# A nanobody on the helices of a ferritin-like protein

The surface this nanobody covers is a stretch of neighboring helices with a loop running alongside. It is rich in glutamine and charged side chains, with some aromatic and aliphatic ones among them. It belongs to our target, a ferritin-like domain-containing protein from Chloroflexota.

Target sequence: MTMQNSNDLFIHDLSDMYDAEQRILQMLPAMAQECNNNDLKDAFKQHEQETRQQVLNLEQCFQKLGSQPDRSACYVIAGLKQEHDAFLKENPTQDLITMFDAGGAAKTEAYEIASYRGLVEKANMMGQTQCAQLLKQNLDQEMAMAQRVEKISRKIDQQMIAPQP

Starting nanobody: QVQLQESGGGLVQAGGSLRLSCAASGSTDGIFYMGWYRQAPGKEREQVAGIMRLGGTYYADSVKGRFTISRDNDTVYLQMNSLKPEDTAVYYCAAWSIGGDPKPGGEEYWGQGTQVTVSS

Predicted complex (target, then binder):
Amino acid sequence: MTMQNSNDLFIHDLSDMYDAEQRILQMLPAMAQECNNNDLKDAFKQHEQETRQQVLNLEQCFQKLGSQPDRSACYVIAGLKQEHDAFLKENPTQDLITMFDAGGAAKTEAYEIASYRGLVEKANMMGQTQCAQLLKQNLDQEMAMAQRVEKISRKIDQQMIAPQP
Amino acid sequence: QVQLQESGGGLVQAGGSLRLSCAASGSTDGIFYMGWYRQAPGKEREQVAGIMRLGGTYYADSVKGRFTISRDNDTVYLQMNSLKPEDTAVYYCAAWSIGGDPKPGGEEYWGQGTQVTVSS
Repeated sequence: MTMQNSNDLFIHDLSDMYDAEQRILQMLPAMAQECNNNDLKDAFKQHEQETRQQVLNLEQCFQKLGSQPDRSACYVIAGLKQEHDAFLKENPTQDLITMFDAGGAAKTEAYEIASYRGLVEKANMMGQTQCAQLLKQNLDQEMAMAQRVEKISRKIDQQMIAPQP
Repeated sequence: QVQLQESGGGLVQAGGSLRLSCAASGSTDGIFYMGWYRQAPGKEREQVAGIMRLGGTYYADSVKGRFTISRDNDTVYLQMNSLKPEDTAVYYCAAWSIGGDPKPGGEEYWGQGTQVTVSS
């Protein structure tokens, strides 16, 4: 596909998020299994279900646009996975894996929020109201999950970085 | 690694129907798109239809209303109705998969092709 206009860029950015969400979906079960904090496990399990819906919403956007995803790879999410895998090779304790995964989830949510905000705004400017509504559902879920992960991460860090008596 | 095997091509008269099949095998868990492409002699390969991981579909304008893509597990079907001589081509199955390392174009896999010939 030749990149010639703003619609081509929109499809590219949509395709980037489609790749990103599928990578996240593959990561979430392992993250839920490996961490030792029940609130974080539950958050990852909830996020897995939400991410499946988000992939469906993206597919509906492509279908409504009369398009398909291009083969763009999301280097940001792939890089976060590479960092996670490299960290596990250091044989960390489960407590440290739990802290690391909470931090990684926060970074993932920040990227997704920034990306979906741009997509929602552009879809509205393009008059693609149905796509904008689907993308807004995804954005709202990511914003809620980001707040949830932030609270859990703070509690985990407080428990691990206990003040001296 | 994914391997794709097409079947169902052949000779049919104009107005007739064919059903193509593409079976995927190997490491199929990462596949997020399967589709059909075609190439007539002396022409560039063009996309015909595709199906996404959760069932979203795409059709080229030239085949809308005549072709239907569907999936059952790791096998994708292309039902081709109201065939025209212009549909004559080698039809290729393609699949796109999430790889471990990112790269431009992702991981893509192709079948060897099946000939469809529509006589007038």

All structures and outcomes here are computed, not measured. Residues are numbered sequentially along each chain, without an antibody numbering scheme.

At the start, the binder's CDR1 loop touches target Tyr18, Gln22 and Gln68. CDR2 gathers around target Glu59, and CDR3 reaches target Arg23, Arg71 and Tyr75. Each candidate is made from the best design so far, the incumbent, and compared with it.

## The binding loops around target Gln68 and Glu59

The first candidate, binder tyrosine 58 to glutamate, is predicted to be a weaker binder than the incumbent. The CDR2 tyrosine lies against target Gly66, Ser67 and Gln68, while the glutamate version cannot be placed reliably on the target. A broad ring may suit this loop better than a flexible, charged side chain. Tyr58 stays.

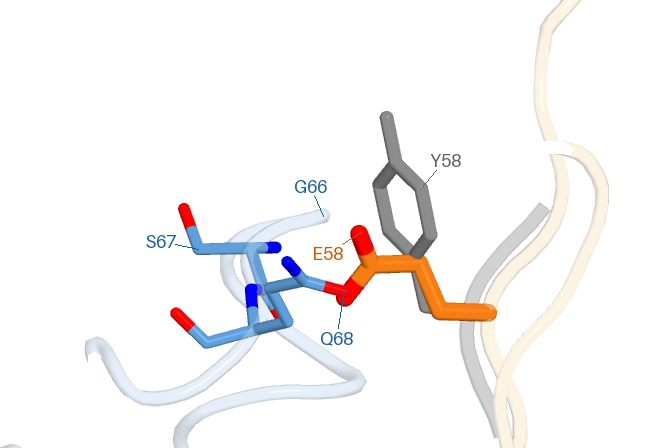
Binder tyrosine 58 to glutamate beside target Gly66, Ser67 and Gln68, with the old side chain gray, the new one orange and target residues blue. Dashes in these pictures mark polar contacts in a single prediction; a bond that most other predictions lack is treated as absent in the text.

With binder arginine 53 to glycine, the candidate is expected to fall short of the incumbent. This CDR2 arginine hydrogen-bonds to target Gln22 and makes backbone hydrogen bonds to Tyr18 and Glu59. Glycine yields no trustworthy complex, perhaps because it removes the side chain and loosens the backbone, and the swap is dropped.

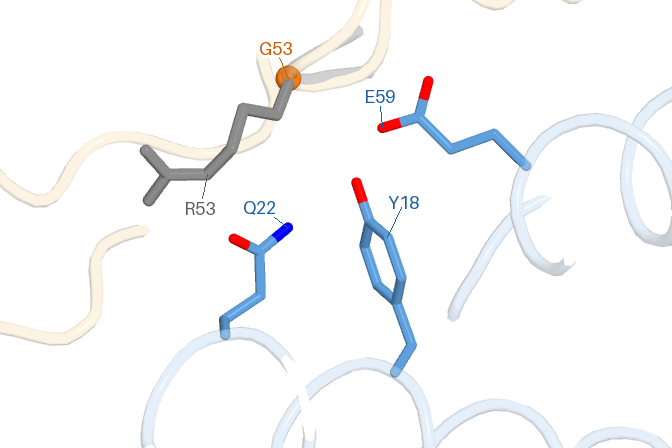
Binder arginine 53 to glycine, with target Tyr18, Gln22 and Glu59.

After two binder swaps, tyrosine 33 to arginine and glycine 99 to tyrosine, predicted affinity decreases. Tyr33 in CDR1 rests on target Gln68 and hydrogen-bonds to it, while Gly99 in CDR3 only grazes target Arg23. The candidate has no dependable structure, and neither swap can be blamed alone. Both are discarded.

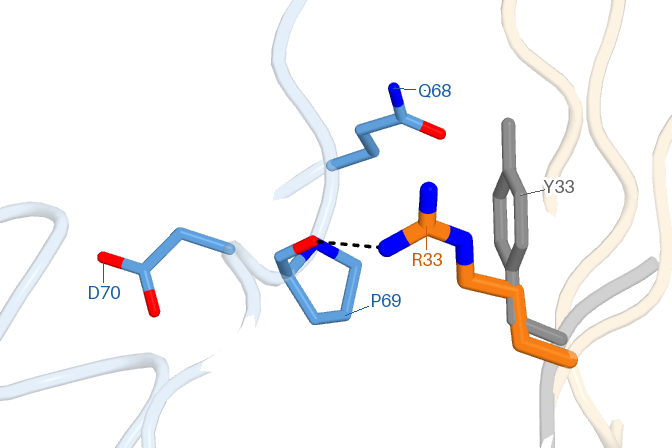
Binder tyrosine 33 to arginine, near target Gln68, Pro69 and Asp70.

Changing binder aspartate 29 to serine and glycine 56 to isoleucine leaves predicted binding about the same. In CDR1, position 29 loses a faint touch on target Gln26. In CDR2, Ile56 settles against target Leu56, Glu59, Gln60 and Gln63, but the backbone hydrogen bonds from binder positions 55 and 56 to Glu59 disappear. The new packing may offset the lost bonds. The incumbent stays.

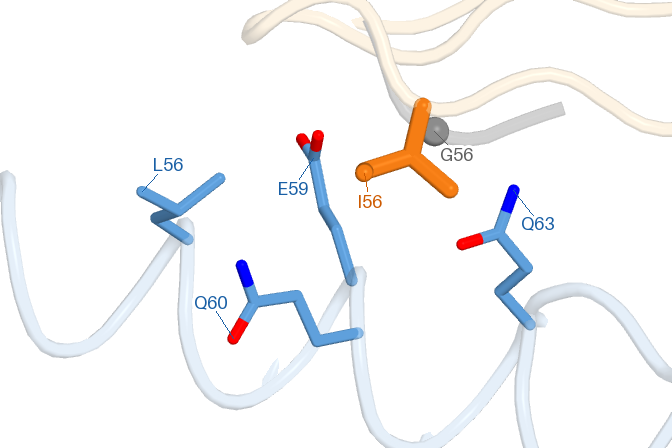
Binder glycine 56 to isoleucine, with target Leu56, Glu59, Gln60 and Gln63.

Binder arginine 53 to proline gives a far weaker predicted binder and is set aside. No reliable complex emerges to show what becomes of the bonds to target Tyr18, Gln22 and Glu59. Proline lacks a backbone NH and restricts the chain's shape, either of which could upset a site that binds through its backbone.

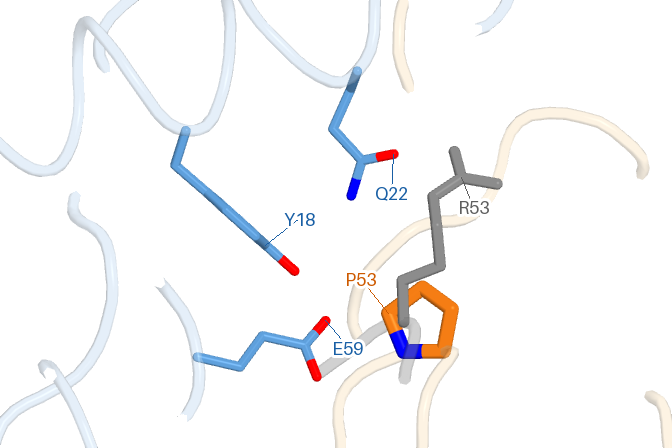
Binder arginine 53 to proline, with target Tyr18, Gln22 and Glu59.

Given binder phenylalanine 32 to aspartate and methionine 52 to asparagine, the candidate is expected to fall far below the incumbent. Phe32 in CDR1 covers target Tyr18 and Gln22, and Met52 in CDR2 nestles against target Glu59, Phe62 and Pro69. With both made small and polar, the binding position is uncertain. Lost hydrophobic packing is a plausible cause, though the two effects cannot be separated. Neither swap is kept.

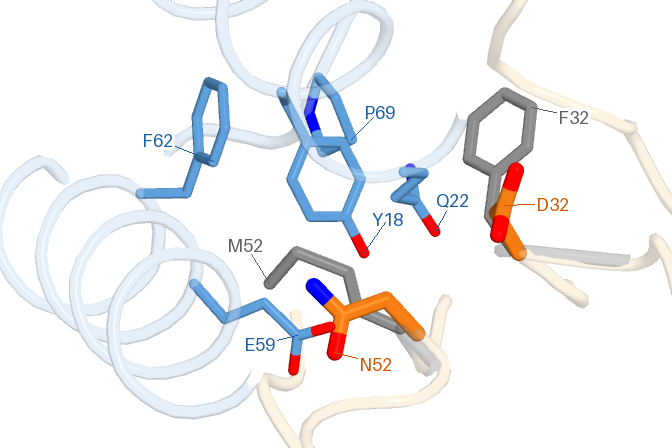
Binder phenylalanine 32 to aspartate and methionine 52 to asparagine, laid onto the earlier design's pose beside target Tyr18, Gln22, Glu59, Phe62 and Pro69.

Following binder glycine 56 to asparagine, computed affinity drops sharply, so glycine remains. Its backbone hydrogen-bonds to target Glu59, whereas the asparagine version finds no convincing placement. The candidate carrying isoleucine here held level, which suggests that the trouble is asparagine's polarity or shape more than its bulk.

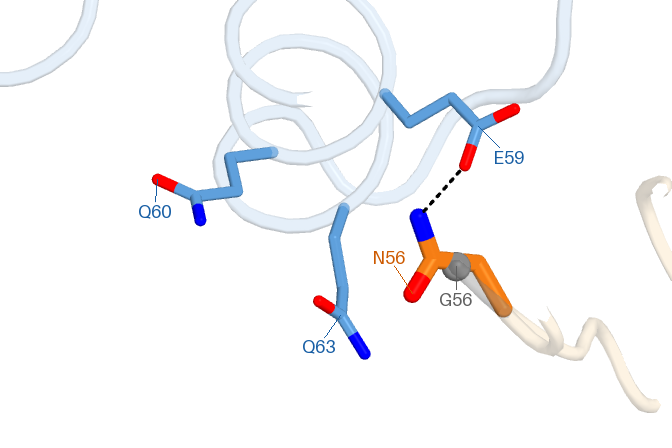
Binder glycine 56 to asparagine, near target Glu59, Gln60 and Gln63.

## The target loop at Arg71

Swapping binder tyrosine 33 to glutamine is predicted to improve binding. Glutamine gives up the ring's packing on target Gln68 but hydrogen-bonds to both Gln68 and Arg71. That arginine also gains packing from binder Phe32 and a hydrogen bond from binder Tyr37, while losing its salt bridge to binder Glu108. The slimmer side chain seems to let it settle among neutral partners. This candidate becomes the incumbent.

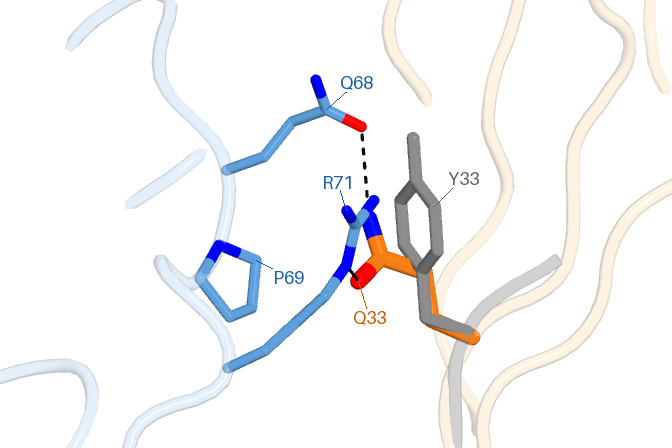
Binder tyrosine 33 to glutamine, with target Gln68, Pro69 and Arg71.

Binder glycine 106 to proline makes a stronger predicted binder and is carried forward. Glycine now only brushes target Arg71, whereas proline presses against it. Elsewhere in CDR3, Asp101 gains packing and a hydrogen bond with target Gln82, and binder Pro104 gains a backbone hydrogen bond to target Arg23. Binder Pro102 leaves target Tyr75 and Ala78, and binder Gly105 loses its backbone bond to Arg71. The benefit may come from reshaping the whole loop.

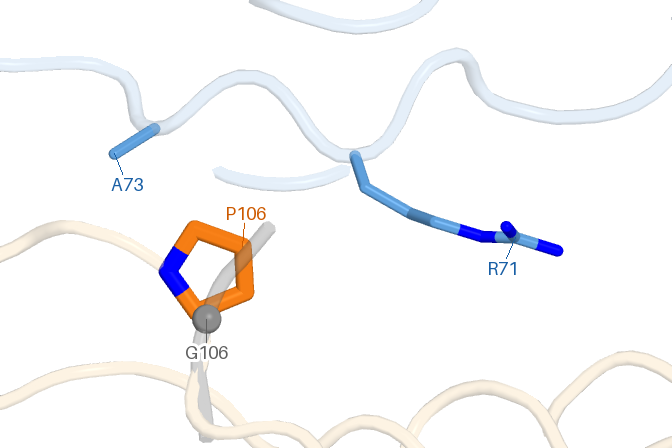
Binder glycine 106 to proline, beside target Arg71 and Ala73.

## CDR2 side chains at target Gln22 and Gln68

With binder arginine 53 to threonine and glycine 99 to isoleucine, the candidate is expected to trail the incumbent. Threonine preserves the hydrogen bonds at position 53 but not the packing on target Gln22, and isoleucine loses glycine's backbone bond to target Arg23. Binder Phe32 and Asp101 also lose their bonds to target Tyr18 and Gln82, and binder Leu54 its packing on target Glu59. Either swap could be responsible, and both are dropped.

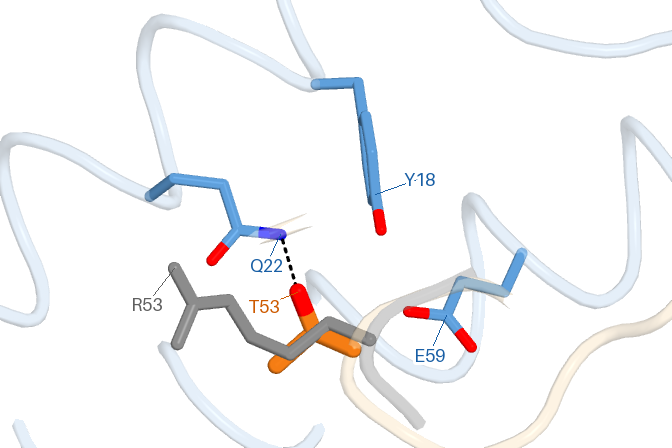
Binder arginine 53 to threonine, with target Tyr18, Gln22 and Glu59.

After binder tyrosine 58 to valine, modelled affinity decreases. Valine still meets target Gln68 but no longer reaches Gly66. As with glutamate, the likely cost is the ring's broad coverage of the loop, and tyrosine is retained.

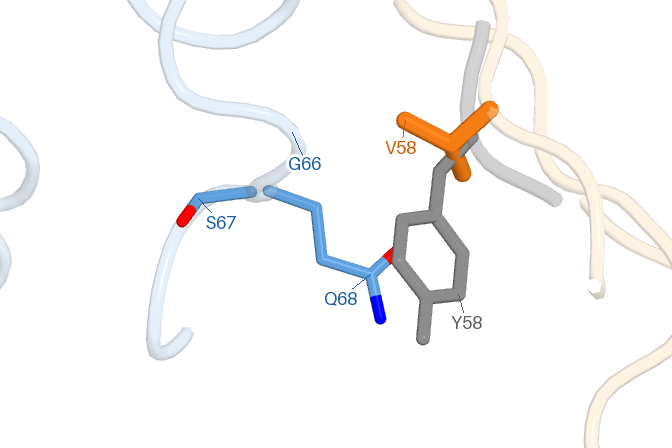
Binder tyrosine 58 to valine, beside target Gly66, Ser67 and Gln68.

## CDR3 against target Arg71

Changing binder proline 106 to alanine leaves predicted binding essentially unchanged, and proline stays. Alanine hardly reaches target Arg71, so proline's packing there probably does not explain its earlier gain. Both residues are less flexible than glycine, which may matter more.

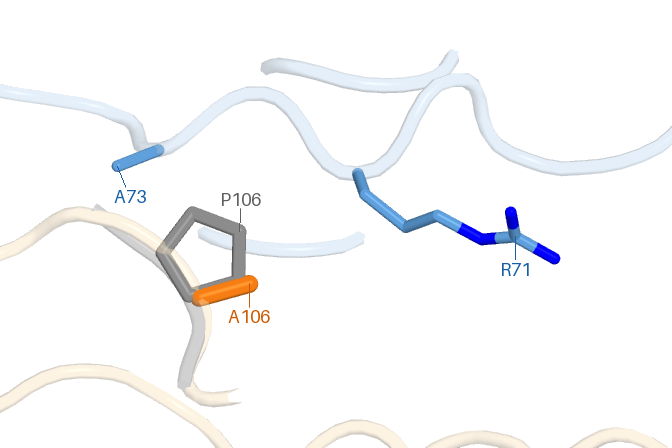
Binder proline 106 to alanine, beside target Arg71 and Ala73.

Binder tryptophan 96 to aspartate produces a much weaker predicted binder. Aspartate keeps contact with target Arg71 and adds a salt bridge, and binder Glu108 forms one too. However, the arginine loses its packing with binder Phe32 and its hydrogen bonds to binder Gln33 and Tyr37. The large ring may organize a site that charge pairing cannot replace, and Trp96 is kept.

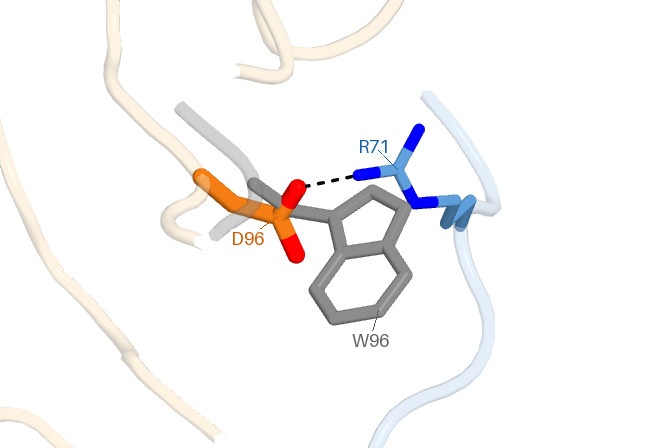
Binder tryptophan 96 to aspartate, with target Arg71.

## The helix faces and the adjoining loop

Given binder glycine 56 to valine and isoleucine 98 to leucine, the candidate is expected to surpass the incumbent. Valine trades a backbone bond to target Glu59 for packing on Glu59 and Gln63, while the CDR3 leucine keeps target Gln22 and releases Arg23. Binder Leu54 gains contact with target Arg52. Binder Met52, Gly55 and Tyr58 lose interactions with target Tyr18, Glu59 and Gly66, respectively. These mixed changes do not single out a cause, and both swaps enter the incumbent.

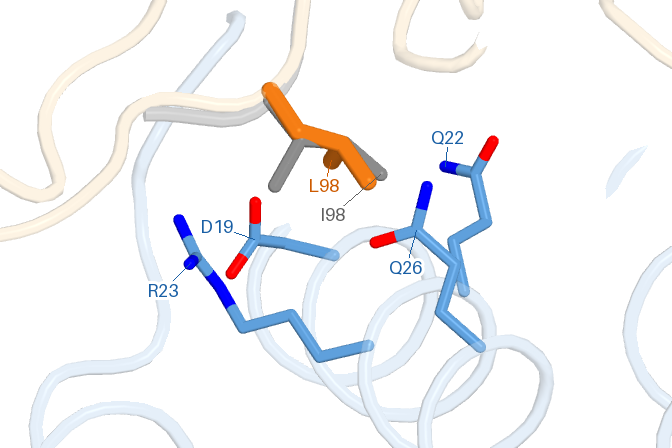
Binder isoleucine 98 to leucine, with target Asp19, Gln22, Arg23 and Gln26.

Following binder glycine 30 to proline and tyrosine 58 to glutamate, predicted affinity falls. The CDR1 proline turns a light touch on target Gln26 into packing, glutamate still lies against target Gln68, and binder Pro106 adds target Ser72 and Ala73. But binder Gln33 loses its bond to Gln68, and binder Arg53 its packing on target Gln22. Glutamate is the likelier culprit, given its earlier showing alone. Neither swap is kept.

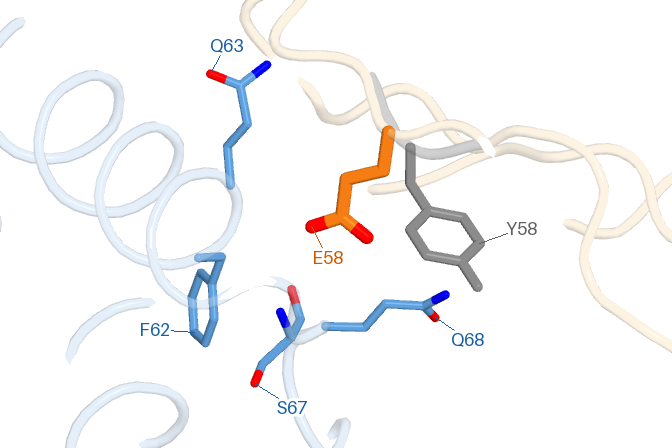
Binder tyrosine 58 to glutamate, with target Phe62, Gln63, Ser67 and Gln68.

## The whole interface

The best design carries tyrosine 33 to glutamine, glycine 56 to valine, isoleucine 98 to leucine and glycine 106 to proline. It is predicted to bind far better than the starting nanobody, with a confidently modelled interface.

Final nanobody: QVQLQESGGGLVQAGGSLRLSCAASGSTDGIFQMGWYRQAPGKEREQVAGIMRLGVTYYADSVKGRFTISRDNDTVYLQMNSLKPEDTAVYYCAAWSLGGDPKPGPEEYWGQGTQVTVSS

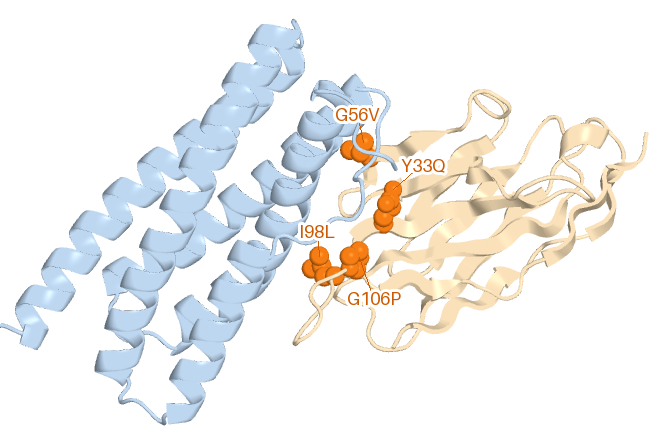
The final complex, with the target pale blue, the binder pale orange and side chains that differ from the start as orange spheres.

Around target Arg71, the predictions favor aromatic binder residues at 32 and 96, with a glutamine at 33 that also reaches target Gln68. At binder position 106, they prefer proline or alanine to glycine.

Along the helices, they favor keeping binder Arg53 for its hydrogen bonds and its packing on target Gln22, with nonpolar Met52 and Leu54 on either side. Binder Val56 and Leu98 are favored as a pair, and binder Tyr58 supplies a ring for the target loop.

They argue against asparagine at binder position 56, glycine or proline at 53, valine or glutamate at 58, and making 32 and 52 small and polar together. They also warn against trading binder Trp96 for a salt bridge: even facing an arginine, the aromatic ring is predicted to do far better than aspartate.